Binder design against a DUF4145 domain protein

Our target is a DUF4145 domain-containing protein from Paenibacillaceae.

Target sequence: MNFKHINTTEFHLWTDVLHAKTLSCQAQNPWDRGSYVRWCIITGWTVLEMVFRQVLNDESIGYRFKEDVDRAIKNLGLPSFNWGEGIWQRILALKDTRKNFVHTNLEQNKLFLDTSVAIDYVKGIQDGILEIHKYTRTPIPQWILYDDDRGWDDGSESGIHILIERQGATKEDPQSIIVSYIYKGKEYPTEVLPANSDYLKTVTDMITNFRSPITGIKVYQEGKVIFETTLQMRGSFEYHL

Starting minibinder: MHAEYYFPGGNVENYPVFSDDSPEWLRFLAVMERLAELELDDVTPEELAELKAAAEAFAATFPDEGLKVTISPFRRRR

Folding the sequences together gives this model.
Amino acid sequence: MNFKHINTTEFHLWTDVLHAKTLSCQAQNPWDRGSYVRWCIITGWTVLEMVFRQVLNDESIGYRFKEDVDRAIKNLGLPSFNWGEGIWQRILALKDTRKNFVHTNLEQNKLFLDTSVAIDYVKGIQDGILEIHKYTRTPIPQWILYDDDRGWDDGSESGIHILIERQGATKEDPQSIIVSYIYKGKEYPTEVLPANSDYLKTVTDMITNFRSPITGIKVYQEGKVIFETTLQMRGSFEYHL
Amino acid sequence: MHAEYYFPGGNVENYPVFSDDSPEWLRFLAVMERLAELELDDVTPEELAELKAAAEAFAATFPDEGLKVTISPFRRRR
């Protein structure tokens, strides 16, 4: 996952659009589904408008979208394009679709939209954004190439720890001090210390520097717990390869 | 994917010395690199077993060290 563009508004909104599309596919009732479809439409159009403002360097593009875009391309010295054909006609159709869902006179049967409406709309927005970048010969941002919510982040990471450690030599000395951490209800021995070690220093260092979201530390000597603590969930790392 | 060595006494000088061109190390790296491109939910039990076997084969090149391999899936939270 490339996180460097998480701070851009258009990336966040495009990620929201893709997430709403995913939720509409998963929805178990027509109220939820219709809500997610409308979310796709309203937010999807907003993303397209933002991209047009940025690409055409005109922050005034909005309410009179067609006229605003025509003015902006003229001001840039770009060739006119025909709103009556191809992708440009499709873009105006997307605008009309959004208009139908933001007015208070929305017909009742348009509240319970099917997921196919969201899929088609999101594809149309993506194609429109790709086309204005091609038209203006500006670099296509990587985030528009996503067509699922892979950018969505619930604040968790996952991976695999590979622990290769000298166990037999250390466990043969019953006086050795074993320091373990607790992760997801399981205990992992991580340090073996000499019998007279200041193991509290090791515990303190683990609390400060350990990357995993550990919930406790236990210290053993002669098979007995000689120290134990419970930790709050903290950010941590599992180190590098 | 990450790998870490822990030794009695906790000192870095106690880590075993190995050649970075050993066949066991290169195979272990190759498996790690292939699996690193997957999401955790897409990693099969067979792939975890392959990873463990490659790590154990590498650890076995240090027979006097008594090395043990542990493979632990994890998920971090805020």

Every structure here is a prediction, and every verdict on binding is drawn from those predictions, with nothing measured.

1. We begin by changing binder alanine 3 to leucine and tyrosine 6 to glutamate, and the modelled interface improves. The starting design has no reliable placement, but now its first strand lies along a target strand. Leu3 rests against target Ile160. Glu6 hydrogen-bonds to target His161, touches Leu163 and pairs its backbone with Ile162 and Ile164. We cannot divide the credit between the substitutions, and both enter the working design.

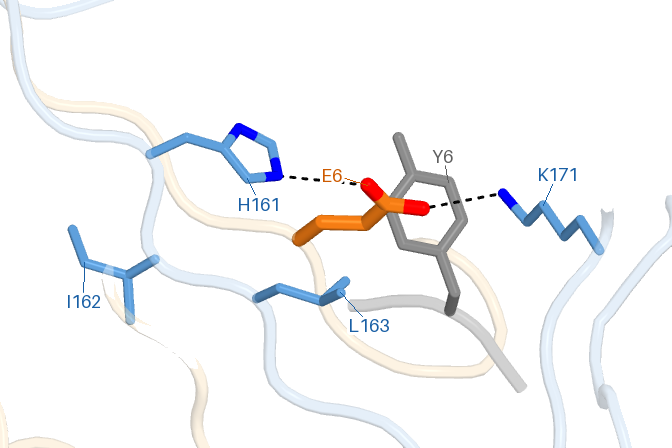
Tyrosine 6 to glutamate near target His161, Ile162, Leu163 and Lys171, with the old side chain gray, the new one orange and target residues blue. Dashes in these pictures mark polar contacts in a single prediction; the text goes by what most predictions agree on, which may be fewer bonds.

2. Alanine 36 to isoleucine, in the binder's first helix, is predicted to be neutral. The binder repositions, but neither side chain keeps any lasting contact with the target, so the extra bulk seems to go unused. We keep alanine.

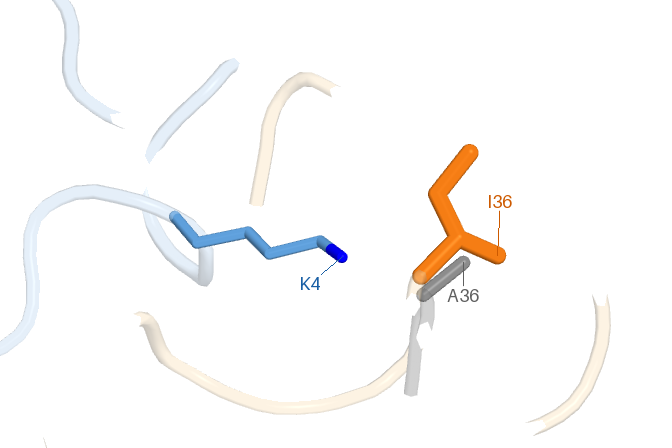
Alanine 36 to isoleucine, shown with target Lys4.

3. With leucine 51 to proline, in the second helix, the modelled interface deteriorates. Leucine lies against target Ile160 and Ile162, whereas the mutant cannot be placed with confidence. Proline probably both removes that hydrophobic contact and disturbs the helix, so leucine stays.

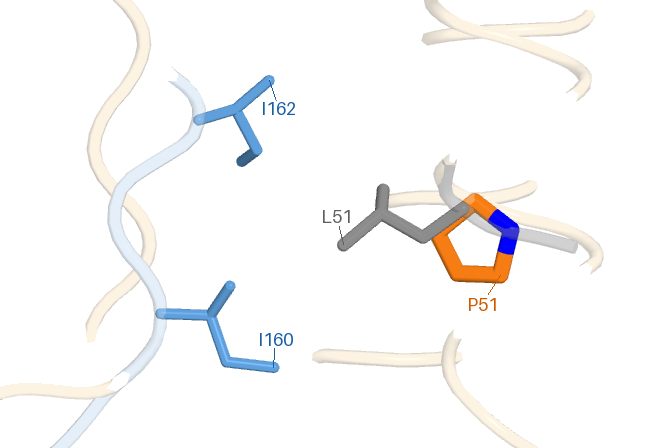
Leucine 51 to proline beside target Ile160 and Ile162.

4. Methionine 1 to tyrosine brings no predicted change. Methionine touches target Gly159 and Ile160, and tyrosine finds no regular partner. However, the binder shifts and its Phe28 reaches target Ile164, which may compensate. The working design retains methionine.

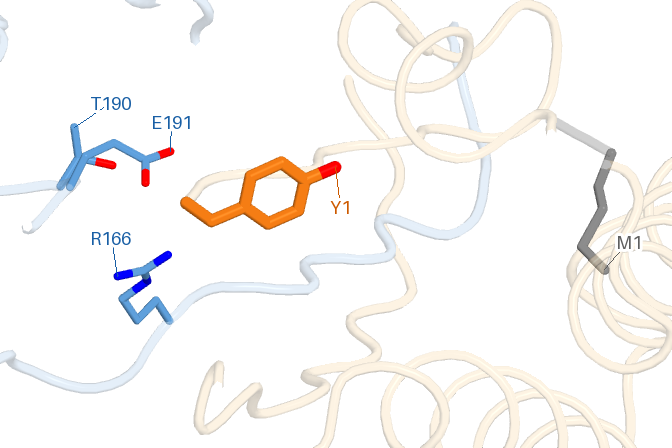
Methionine 1 to tyrosine, shown with target Arg166, Thr190 and Glu191.

5. Proline 73 to valine, in the binder's second strand, gives a large predicted gain. Proline only grazes target Gly159 and Ile160. Valine contacts target Tyr146 and Asp149 and forms backbone hydrogen bonds with Asp148 and Arg150. A likely reason is that valine suits a strand and supplies the backbone NH that proline lacks. As the binder resettles, its Val43 and Pro45 reach target Gln142, while its Arg76 loses its bonds to Glu157. Valine joins the working design.

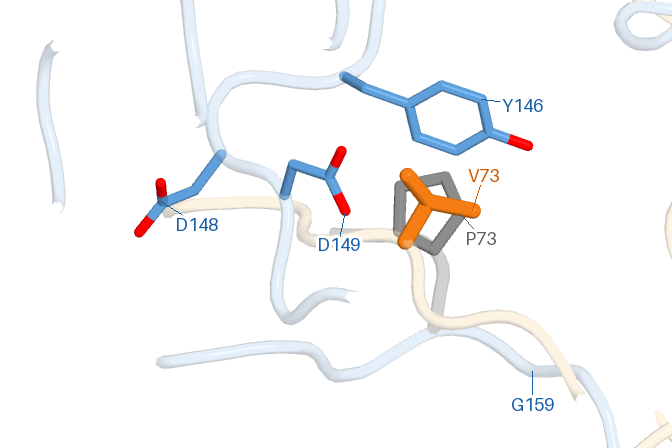
Proline 73 to valine with target Tyr146, Asp148, Asp149 and Gly159.

6. At the same position, valine 73 to leucine leaves the modelled interface about level. Leucine keeps those backbone bonds and the contact with target Tyr146, and trades Asp149 for Phe11. This suggests that a hydrophobic residue with a free backbone NH matters more than its exact shape. We stay with valine.

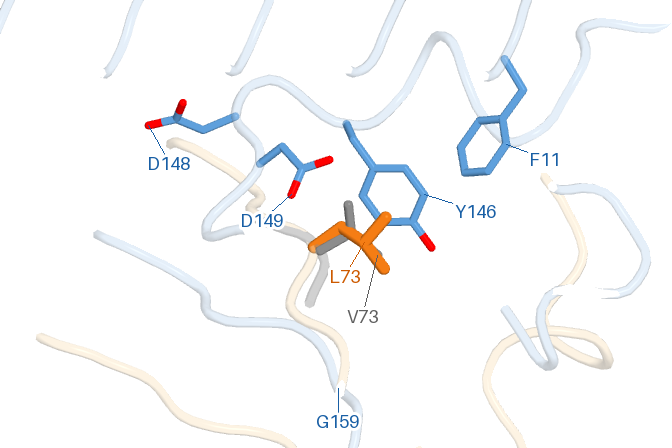
Valine 73 to leucine with target Phe11, Tyr146, Asp148, Asp149 and Gly159.

7. Glutamate 6 to arginine is predicted to destabilize the complex severely. In the working design, glutamate hydrogen-bonds to target His161 and forms a salt bridge with Lys171. With arginine, no dependable binding arrangement emerges. Reversing the charge beside a lysine plausibly turns attraction into repulsion, and we keep glutamate.

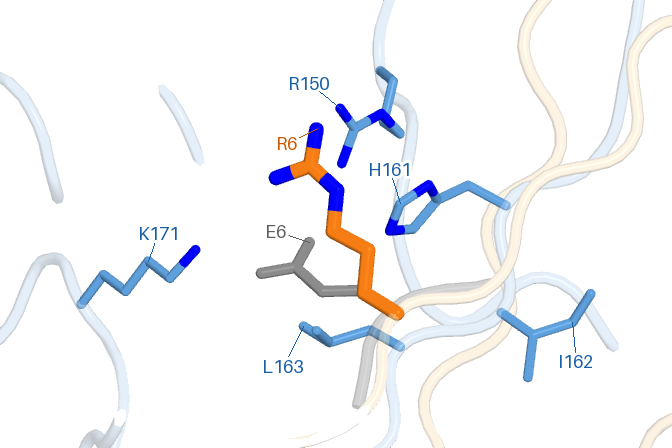
Glutamate 6 to arginine with target Arg150, His161, Ile162, Leu163 and Lys171.

8. For phenylalanine 74 to aspartate, in the second strand, the predicted loss is large. The ring lies across target Arg150, Ser158, Gly159 and Ile160. Aspartate holds only the backbone bond to Gly159, and the binder moves. A short, charged side chain apparently cannot replace that broad nonpolar surface, so phenylalanine remains.

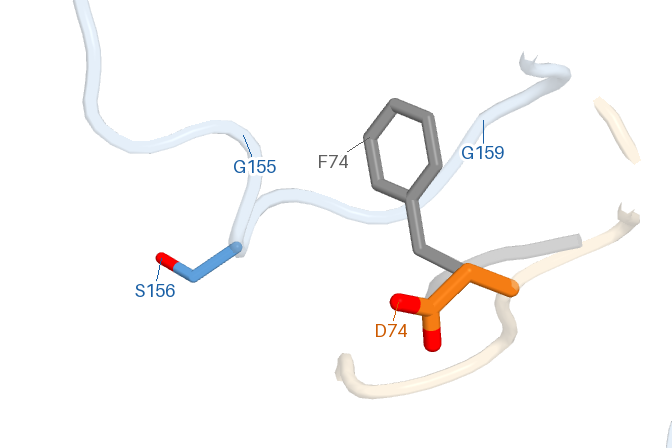
Phenylalanine 74 to aspartate with target Gly155, Ser156 and Gly159.

9. Further along that strand, arginine 76 to alanine is predicted to be harmless, though no help. Alanine gives up target Ser156 but still touches Glu157 and keeps the backbone hydrogen bond to Ser158. The long, charged side chain therefore seems dispensable. The working design is unchanged.

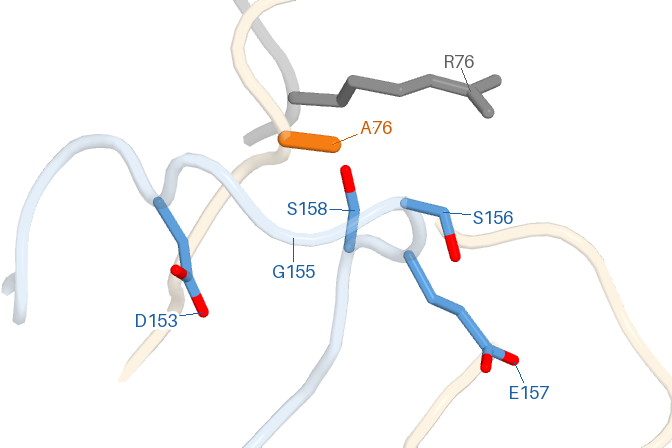
Arginine 76 to alanine with target Asp153, Gly155, Ser156, Glu157 and Ser158.

10. Leucine 40 to isoleucine, in the loop between the binder's helices, makes little predicted difference. Leucine meets target Ser158 and Ile160, and isoleucine meets Gly159 instead. The loop seems to accept either hydrophobic shape, and we carry on with leucine.

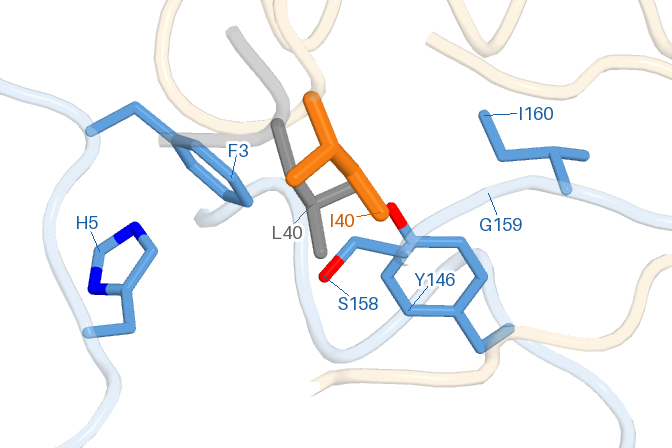
Leucine 40 to isoleucine with target Phe3, His5, Tyr146, Ser158, Gly159 and Ile160.

11. When we change isoleucine 71 to tryptophan, in the second strand, the modelled interface deteriorates sharply. Isoleucine sits against target Tyr146 and Ile162, with backbone bonds to Asp147 and Asp148. Tryptophan loses all of these and touches only Ile160, with the binder displaced. The ring is probably too big for this space. Isoleucine stays.

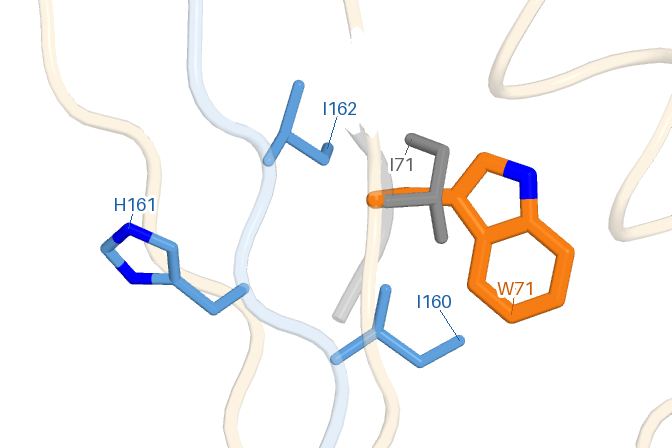
Isoleucine 71 to tryptophan with target Ile160, His161 and Ile162.

12. Glutamate 4 to tryptophan, in the first strand, is predicted to be very harmful. The local contacts do not explain this: both residues pair their backbone with target Ile160 and Ile162 and touch His161, and tryptophan adds contact with Ile160. Elsewhere, binder Ile71 loses target Tyr146 and binder Phe74 loses Ile160, so the ring may disturb the second strand's fit. We retain glutamate.

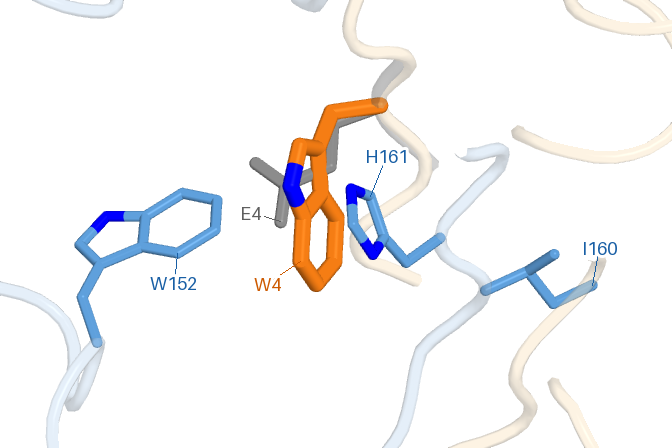
Glutamate 4 to tryptophan with target Trp152, Ile160 and His161.

13. This mutant combines phenylalanine 7 to tryptophan, proline 8 to serine, glycine 9 to tryptophan and leucine 38 to lysine, and it is predicted to stabilize the complex. In the first strand, Trp7 rests on target Ile164 as phenylalanine did. Pro8 simply leaned on target Ile164 and Glu165, but Ser8 forms backbone bonds with Ile164 and Arg166, extending the strand pairing.

In the following loop, Trp9 gives up glycine's backbone bonds to target Thr190 and Glu191 and just brushes Arg166 and Val192. Loop position 38 has no consistent target contact before or after. The longer pairing is a plausible contributor, but no substitution is tested alone. All four pass into the working design.

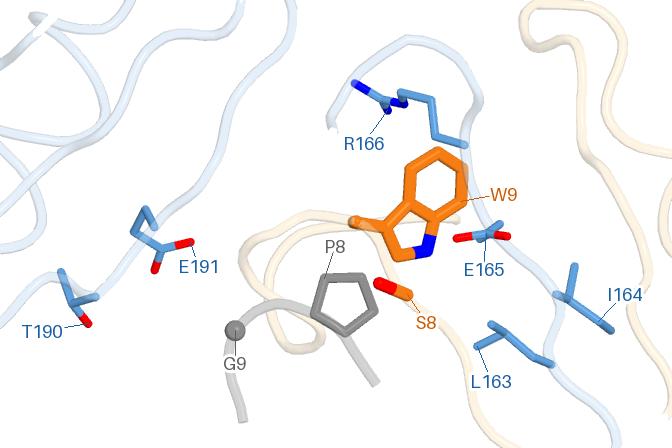
Proline 8 to serine and glycine 9 to tryptophan with target Leu163, Ile164, Glu165, Arg166, Thr190 and Glu191.

14. Alanine 49 to serine, in the second helix, yields a predicted gain. Both side chains make only glancing contact with target Leu145, so the contacts offer no explanation. We adopt serine.

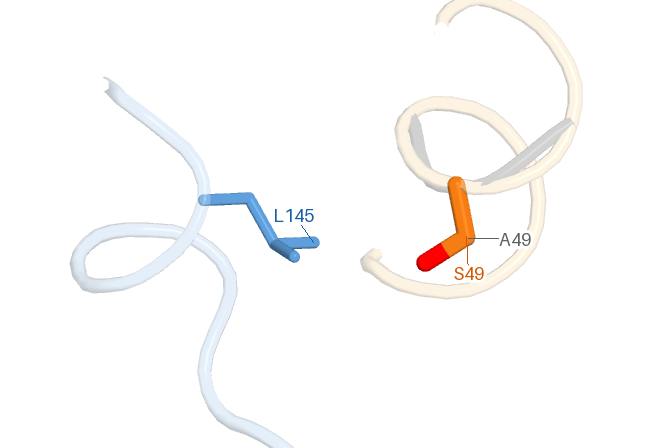
Alanine 49 to serine beside target Leu145.

15. Arginine 78 to glutamine, at the binder's C-terminus, is predicted to be harmful. Arginine lightly touches target Ser156 and Glu157, whereas glutamine lies against target Asn2. The binder shifts, and its Leu40 loses target Ile6 and Trp152. Removing a positive charge near an acidic stretch may contribute, although the original contact is faint. We keep arginine.

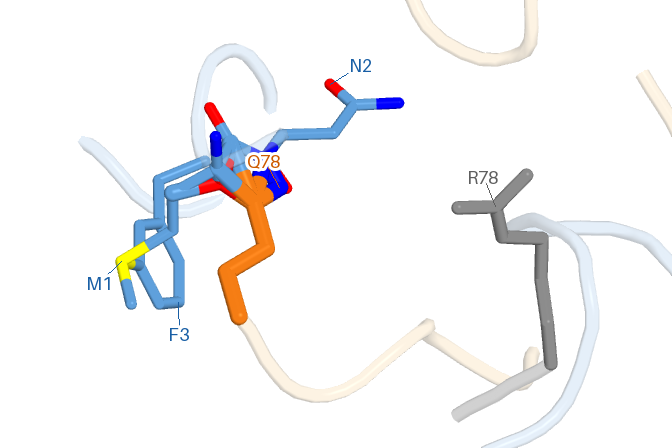
Arginine 78 to glutamine with target Met1, Asn2 and Phe3.

The best design overall is mutant 14, which carries the substitutions from mutants 1, 5 and 13 along with serine 49. Its interface is confidently modelled and is a large predicted gain over the start.

Final sequence: MHLEYEWSWGNVENYPVFSDDSPEWLRFLAVMERLAEKELDDVTPEELSELKAAAEAFAATFPDEGLKVTISVFRRRR

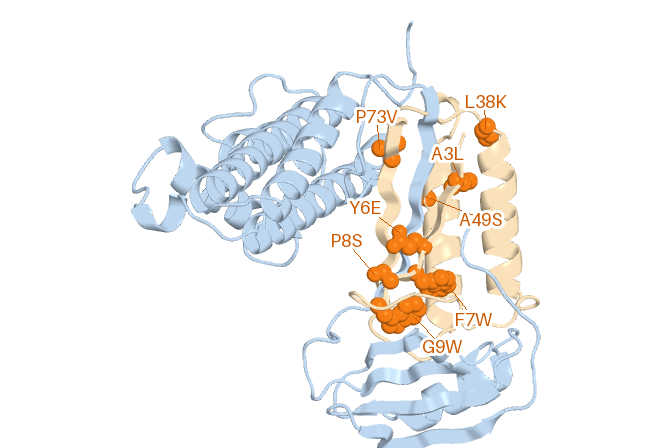
The final complex, with the target pale blue, the binder pale orange and side chains that differ from the start as orange spheres.

So what does this target want? The predictions favor two binder strands that pair backbone to backbone with the target strand running from about Ser156 to Arg166. On the first, they favor glutamate at 6 beside target His161, with hydrophobic residues at 3 and 7 over Ile160 and Ile164. On the second, they favor isoleucine at 71 against target Tyr146 and Ile162, valine or leucine at 73 against Tyr146, and phenylalanine at 74 across Arg150 and Ile160. Binder Leu51 adds helical support over target Ile162, and the loop around binder Leu40 and Asp41 reaches the target's N-terminus. Serine at 49 and arginine at 78 are also preferred, for less clear reasons, while positions 1, 36, 40 and 76 tolerate the substitutions tried.

The predictions argue against proline at 51 or 73, and possibly at 8, where a helix or a strand pairing needs the backbone. They also argue against arginine at 6, aspartate at 74, and the bulk of tryptophan at 4 or 71.